Side-chain changes in a nanobody against a mannose-specific lectin

The target was a mannose-specific lectin from Amaryllidoideae, or possibly one domain of it: DNILYSGETLSPGEFLNNGRYVFIMQEDCNLVLYDVDKPIWATNTGGLDRRCHLSMQSDGNLVVYSPRNNPIWASNTGGENGNYVCVLQKDRNVVIYGTARWATGTNIH

The starting binder was a 114-residue nanobody: QVQLVETGGGLVQPGGSLRLSCTASGFTLEDYENTWYRQAPGKQRELVAVITSYEGRANYTDSVRGRFTISRDNTKNMVYLQMNSLKPEDTAVYYCNVLGDSSWGQGTQVTVSS

A model of the two together, with the target as the first chain:
């Protein structure tokens, strides 16, 4: 699974993966992108709390929350309510996308 | 001195089962997130499963979910990978490690072939 949809979370120990790349919400509250065993990018929030969760929000913000729902880290990309995806790509980038290009218009409520 | 040793690999038919074992010395596995990785010939090493510290919550890649089970025995300081319904695509060297650690063992070869 390489996509986190808006309204979804990564619980402690959960991850996105794409081949050798892993984007994991660690129990120490660090959010880390690994290339196998090498940390490539991190929020550097390890030790600030334990058992945080990562939320892809419907406002477009990607946020690490403490168990008490205090924000620990955010991408600071919040804006209009909509449908967003956080994608761990084959090129090792992690990208939030939100702009629709086409739809059937067949959604249900 | 920190060491992880993988055992339990072998040759098995498609649809068969194997249980891999990972023995740790020099540190307590329960204090860390433990992982299984695999590397097929000519392919990149990839994550298979993670088990969390203390609570022991397991997470898997889609390719193995429902077929593999990671577990930890804290009294023996061991981590296991129970592999069921094995497929030729599961053929690889399997490694256990602590998440984020760069020190790899020799691994254990799993070969699934008729």
């Amino acid at each position: 699974d390489n996509i986190l949809y808006s309204g979804e979370t990564l619980s402690p120990g959960e991850f996105l993966n794409n081949g050798r790349y892993v984007f994991i919400m660690q129990e120490d509250c660090n959010l880390v992108l690994y290339d196998v065993d090498k940390p490539i990018w991190a929020t550097n929030t390890g030790g600030l709390d334990r058992r945080c969760h990562l939320s892809m929000q419907s406002d477009g913000n990607l946020v690490v929350y403490s168990p008490r729902n205090n924000p620990i880290w955010a991408s600071n990309t919040g804006g209009e309510n909509g449908n967003y995806v956080c994608v761990l790509q084959k090129d090792r980038n992690v990208v939030i996308y939100g702009t629709a290009r086409w739809a059937t218009g067949t959604n249900i409520h | 001195q920190v060491q992880l040793v993988e055992t339990g690999g072998g040759l098995v038919q498609p649809g068969g089962s194997l249980r891999l074992s990972c023995t740790a010395s020099g540190f307590t596995l329960e204090d860390y997130e433990n992982t299984w990785y695999r590397q097929a010939p000519g392919k990149q090493r990839e994550l298979v499963a993670v088990i969390t510290s203390y609570e022991g919550r397991a997470n898997y890649t889609d390719s193995v979910r429902g077929r593999f089970t990671i577990s930890r025995d804290n009294t023996k300081n061991m981590v296991y990978l129970q592999m069921n319904s094995l497929k030729p695509e599961d053929t690889a060297v399997y490694y256990c490690n602590v998440l984020g650690d760069s020190s790899w063992g020799q691994g254990t070869q799993v070969t699934v072939s008729s």

The site combined target strand residues, including Phe15, Val22, Ile24 and Tyr34, with loops bearing Glu27, Val36, Asp37 and Arg51. The binder's framework covered Phe15, Val22 and Val36, its CDR1 and CDR2 met Glu27, and its CDR3 reached Ile24 and Tyr34. Numbering runs sequentially along each chain and follows no antibody scheme.

Nothing was tested at the bench; all structures and binding effects were computed. Each variant was made from, and compared with, the incumbent, the best design up to that point.

D101S, in CDR3, was predicted to strengthen binding. Both the aspartate and the serine only grazed the target's Asp37, and elsewhere the binder's Thr52 lost its hydrogen bond to the target's Glu27. Removing a negative charge near an acidic residue may have eased repulsion, though the contacts did not establish this. The variant became the incumbent.

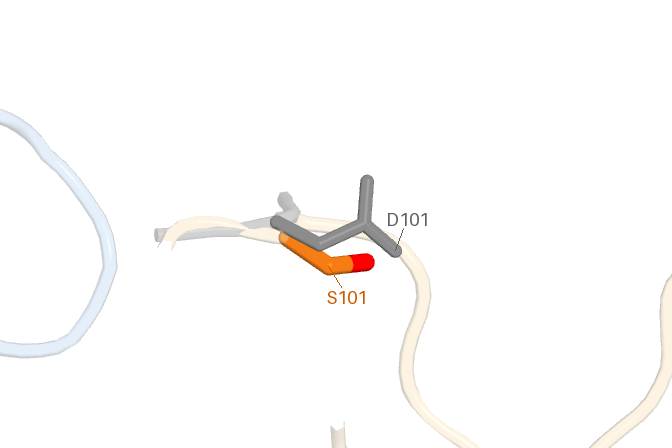
D101S, with no target residue near enough to draw; close-ups show the old side chain in gray, the new in orange and target residues in blue. Throughout, dashed lines are the polar contacts of just the one model drawn; the discussion ignores those that don't recur across predictions.

S53R, in CDR2, left predicted binding about the same. Serine had hydrogen-bonded to the target's Glu27 through backbone and side chain, whereas arginine lay against Glu27 and Asp28 and formed a salt bridge with the latter. The binder's Tyr54 gained contact with the target's Arg50, while its Glu33 and Leu99 lost some packing. Gains and losses apparently cancelled, and Ser53 stayed.

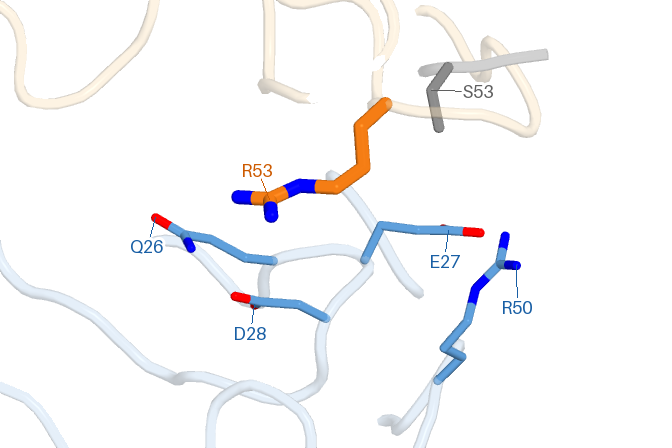
S53R beside the target's Gln26, Glu27, Asp28 and Arg50.

T52Y came out far behind in the prediction. The CDR2 threonine had rested against the target's Glu27, and with tyrosine the complex could not be modelled reliably. An aromatic ring may have needed more room than this position offered.

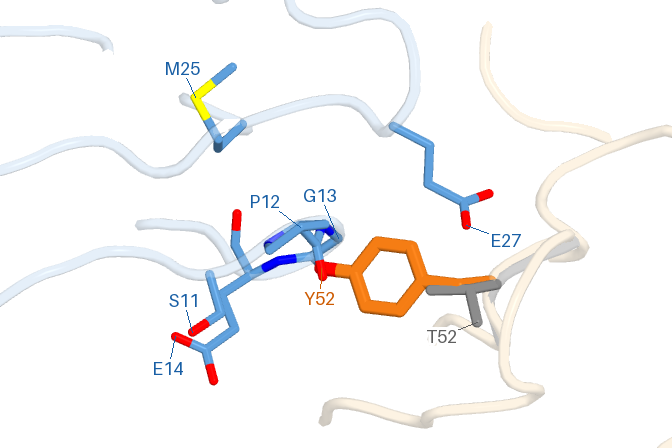
T52Y laid onto the incumbent's pose, near the target's Pro12, Gly13, Glu14 and Glu27.

E33Y, in CDR1, was computed to be highly unfavorable. Despite their like charges, the glutamate had packed against the target's Glu27 and hydrogen-bonded to its backbone. Tyrosine yielded no trustworthy binding arrangement, so any relief from removing the charge was presumably outweighed by added bulk or lost polar contact.

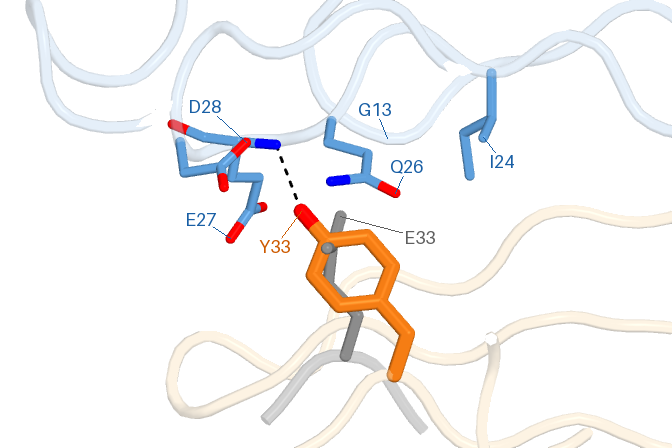
E33Y with the target's Ile24, Gln26, Glu27 and Asp28.

S102Y was predicted to diminish binding sharply. This CDR3 serine had only brushed the target's Asp37, yet with tyrosine the binder's placement became uncertain. So faint a contact did not explain the loss.

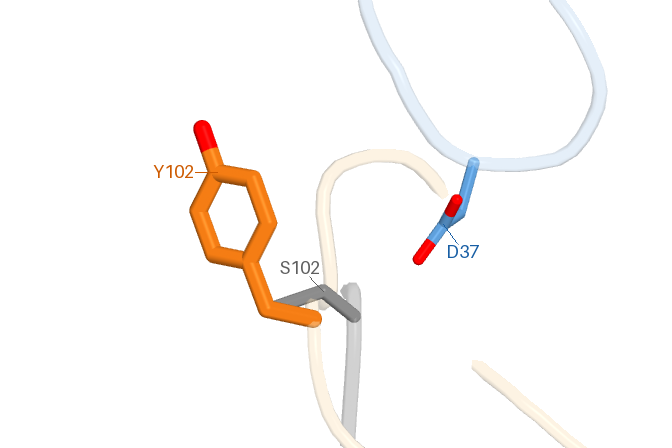
S102Y next to the target's Asp37.

For T52R, the prediction was much weaker binding. Arginine might in principle have paired with the target's Glu27, which the threonine touched, but no dependable complex emerged. Taken with tyrosine, it suggested that position 52 needed a compact side chain, even when a larger one offered complementary charge.

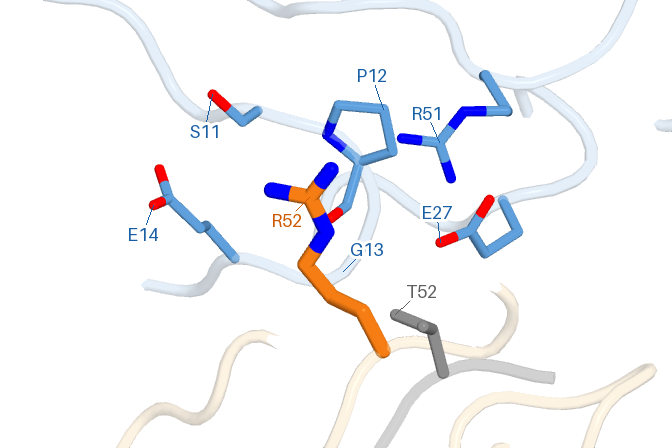
T52R among the target's Pro12, Gly13, Glu14, Glu27 and Arg51.

L99Y fell far behind the incumbent in the prediction. The CDR3 leucine had nestled against the target's Ile24, Gln26 and Tyr34, a largely nonpolar patch suited to a branched aliphatic group. Tyrosine left the binding arrangement unresolved, perhaps because its flat ring and hydroxyl fitted that patch poorly.

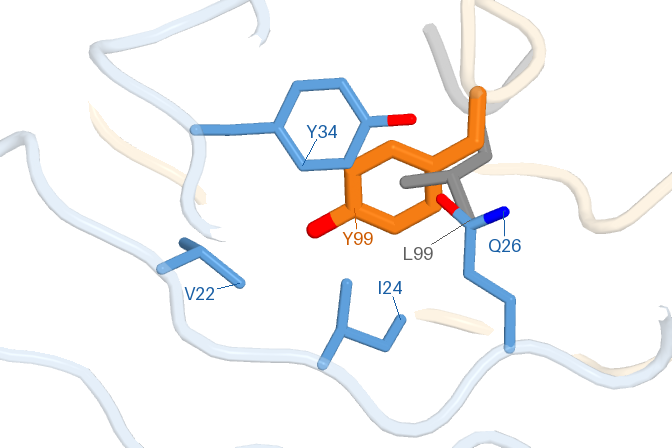
L99Y facing the target's Val22, Ile24, Gln26 and Tyr34.

S102E was predicted to weaken binding greatly. Where serine had made marginal contact with the target's Asp37, glutamate brought a second negative charge close to it. Repulsion plausibly contributed, although it could not account for the earlier result with neutral tyrosine.

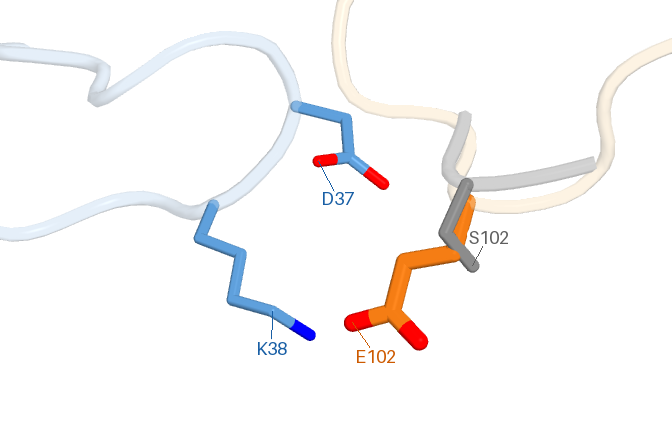
S102E near the target's Asp37 and Lys38.

S102D was computed to be strongly unfavorable. The shorter acid also sat near the target's Asp37, and the binder's Trp104 lost its hydrogen bond to that residue. A restored bond from Thr52 to the target's Glu27 and added packing of Glu55 against the target's Arg51 did not compensate. All three replacements were larger than serine, suggesting limited room at position 102, with negative charge an added burden.

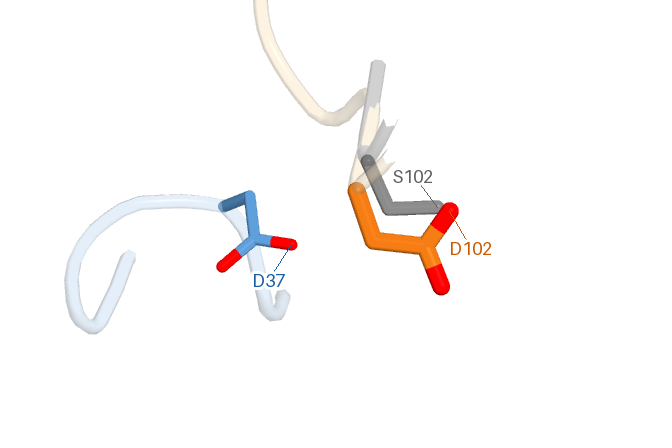
S102D alongside the target's Asp37.

E33L was predicted to diminish binding severely. Leucine removed the charge beside the target's Glu27, but its side chain could not hydrogen-bond, and the complex had no reliable geometry. As with tyrosine, a more hydrophobic residue seemed ill suited to this polar spot.

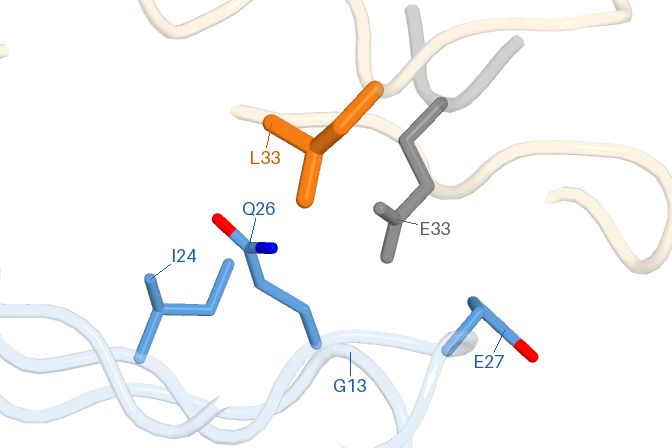
E33L with the target's Gly13, Ile24, Gln26 and Glu27.

L29F, in CDR1, came out ahead in the prediction. Neither leucine nor phenylalanine touched the target consistently. In neighboring CDR2, however, the backbone of Tyr54 gained a hydrogen bond to the target's Glu27, and Tyr54 packed against the target's Arg51, which lost its salt bridge with the binder's Glu55. The effect was probably indirect, perhaps through altered packing beneath the loops. The new incumbent carried D101S and L29F.

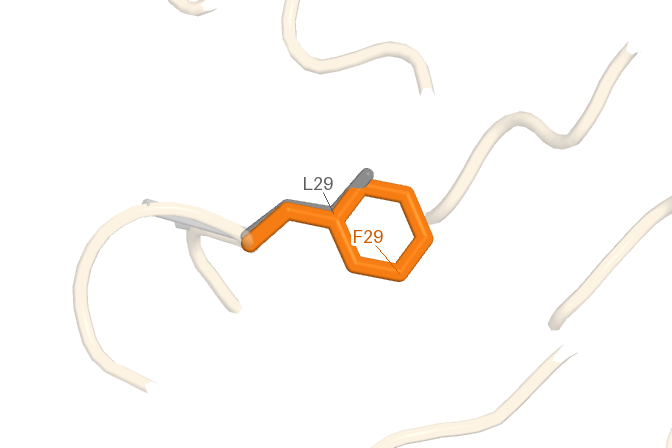
L29F, with no target residue close enough to be shown.

With L99H, binding was predicted to weaken drastically. Histidine put a polar ring where leucine had met the target's Ile24, Gln26 and Tyr34, and no credible complex was obtained. Both ring substitutions thus pointed to a preference for leucine's shape and nonpolar surface.

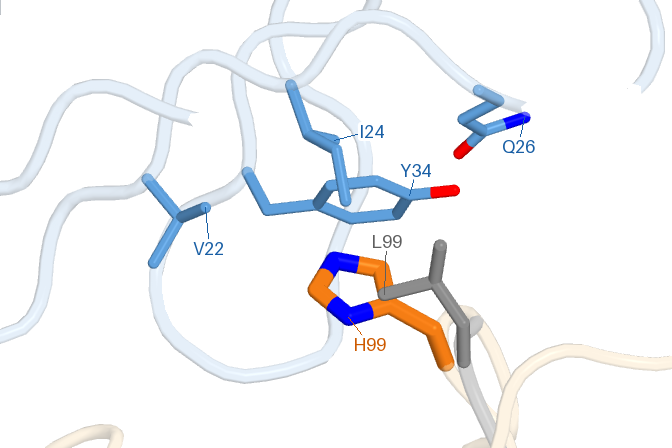
L99H opposite the target's Val22, Ile24, Gln26 and Tyr34.

E33Y, now made alongside Phe29, again came out far behind in the prediction. The glutamate's contacts with the target's Glu27 gave way to a complex too uncertain to interpret. The nearby CDR1 change had evidently not made tyrosine tolerable.

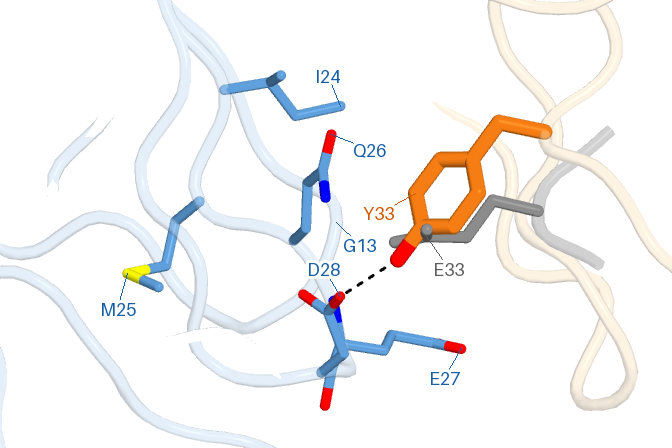
E33Y in the Phe29 background, near the target's Ile24, Met25, Gln26 and Glu27.

S101Y was computed to be very unfavorable. Like serine, tyrosine scarcely reached the target's Asp37, and the binder's Glu55 even recovered its salt bridge with the target's Arg51. The contacts offered no explanation. Serine had now outperformed both aspartate and tyrosine, consistent with a preference for a small, neutral residue in this part of CDR3.

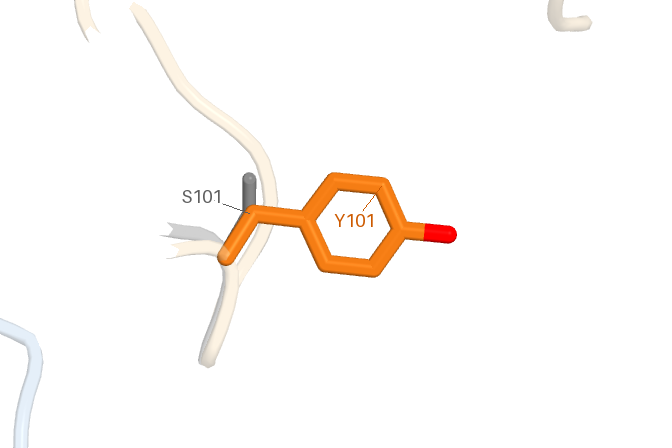
S101Y, with no target residue within drawing distance.

N59H, in CDR2, was predicted to weaken binding substantially. Asparagine had hydrogen-bonded to the backbone of the target's Gly13 and packed against Glu14 and Phe15. Histidine bonded to the backbone of Pro12 instead and lay against Gly13 and Glu14, giving up Phe15. The Glu55 salt bridge returned, but the binder's Arg57 approached the like-charged target Arg51, and the binder's Gln44 lost a hydrogen bond to the target's Arg20. The ring may have shifted the binder along the target strand.

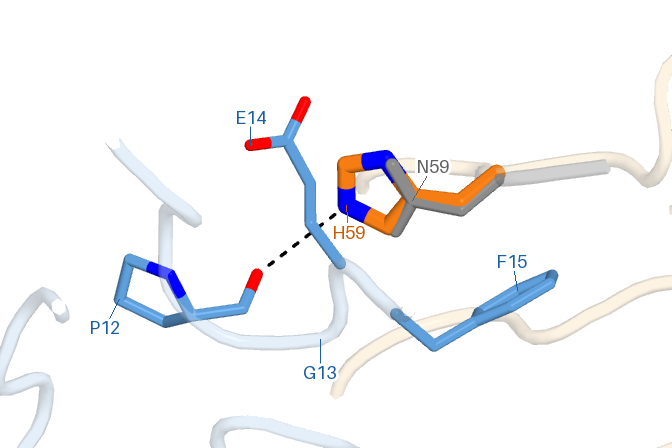
N59H against the target's Pro12, Gly13, Glu14 and Phe15.

E33D was predicted to boost binding. One methylene shorter, aspartate stayed near the charge of the target's Glu27 but gave up glutamate's packing and hydrogen bond there. The binder's Thr52 regained its hydrogen bond to Glu27, and Tyr54 packed against the target's Glu27 and Arg50, although Gln44 lost its bond to the target's Arg20. A smaller polar residue may have let CDR2 settle more closely, which would also fit the results with the bulkier leucine and tyrosine. The change was kept.

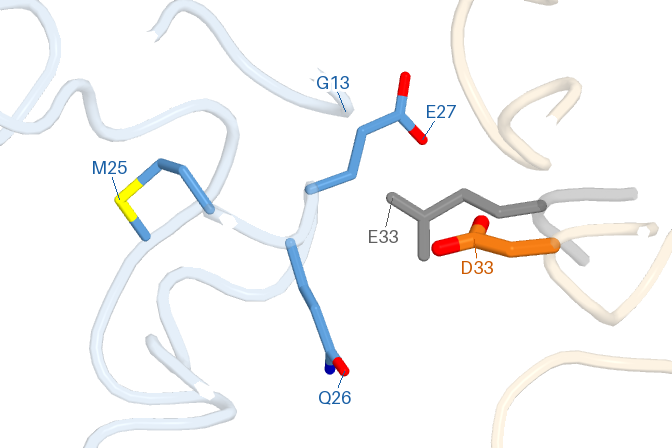
E33D beside the target's Gly13, Met25, Gln26 and Glu27.

The best design overall combined L29F, E33D and D101S, and it came out far ahead of the start in the prediction, with a confidently modelled interface: QVQLVETGGGLVQPGGSLRLSCTASGFTFEDYDNTWYRQAPGKQRELVAVITSYEGRANYTDSVRGRFTISRDNTKNMVYLQMNSLKPEDTAVYYCNVLGSSSWGQGTQVTVSS

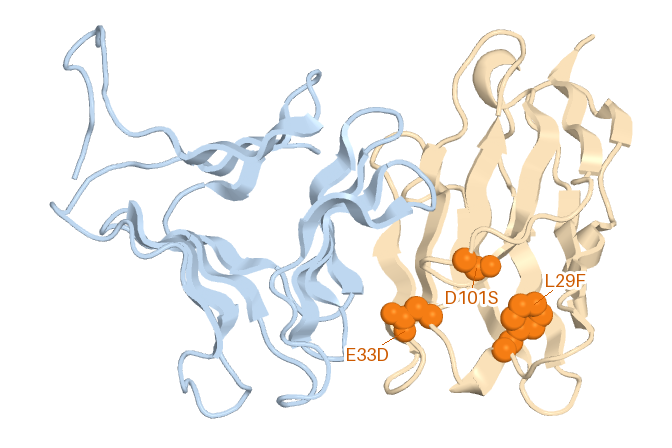
The final complex, with the target in pale blue, the binder in pale orange and the side chains that differ from the start as orange spheres.

The predictions favored a binder that covered the target's nonpolar surface and gave its Glu27 well-placed hydrogen-bond partners. In the final model, the binder's Leu47, Val50 and Thr61 covered Phe15, its Tyr37, Arg45 and Trp104 met Val36, and its Tyr54 and Glu55 engaged Glu27 and the nearby arginines, though none of these positions was varied. Among those that were, the predictions preferred aliphatic leucine at 99 against the target's Ile24 and Tyr34, asparagine at 59 for the Gly13 backbone, and compact threonine at 52 with short, polar aspartate at 33 beside Glu27. Serine suited 101 and 102, phenylalanine helped at 29 without steady target contact, and 53 accepted serine or arginine. The predictions disfavored rings at 33, 52, 59, 99, 101 and 102, leucine at 33, arginine at 52, and acidic side chains near the target's Asp37.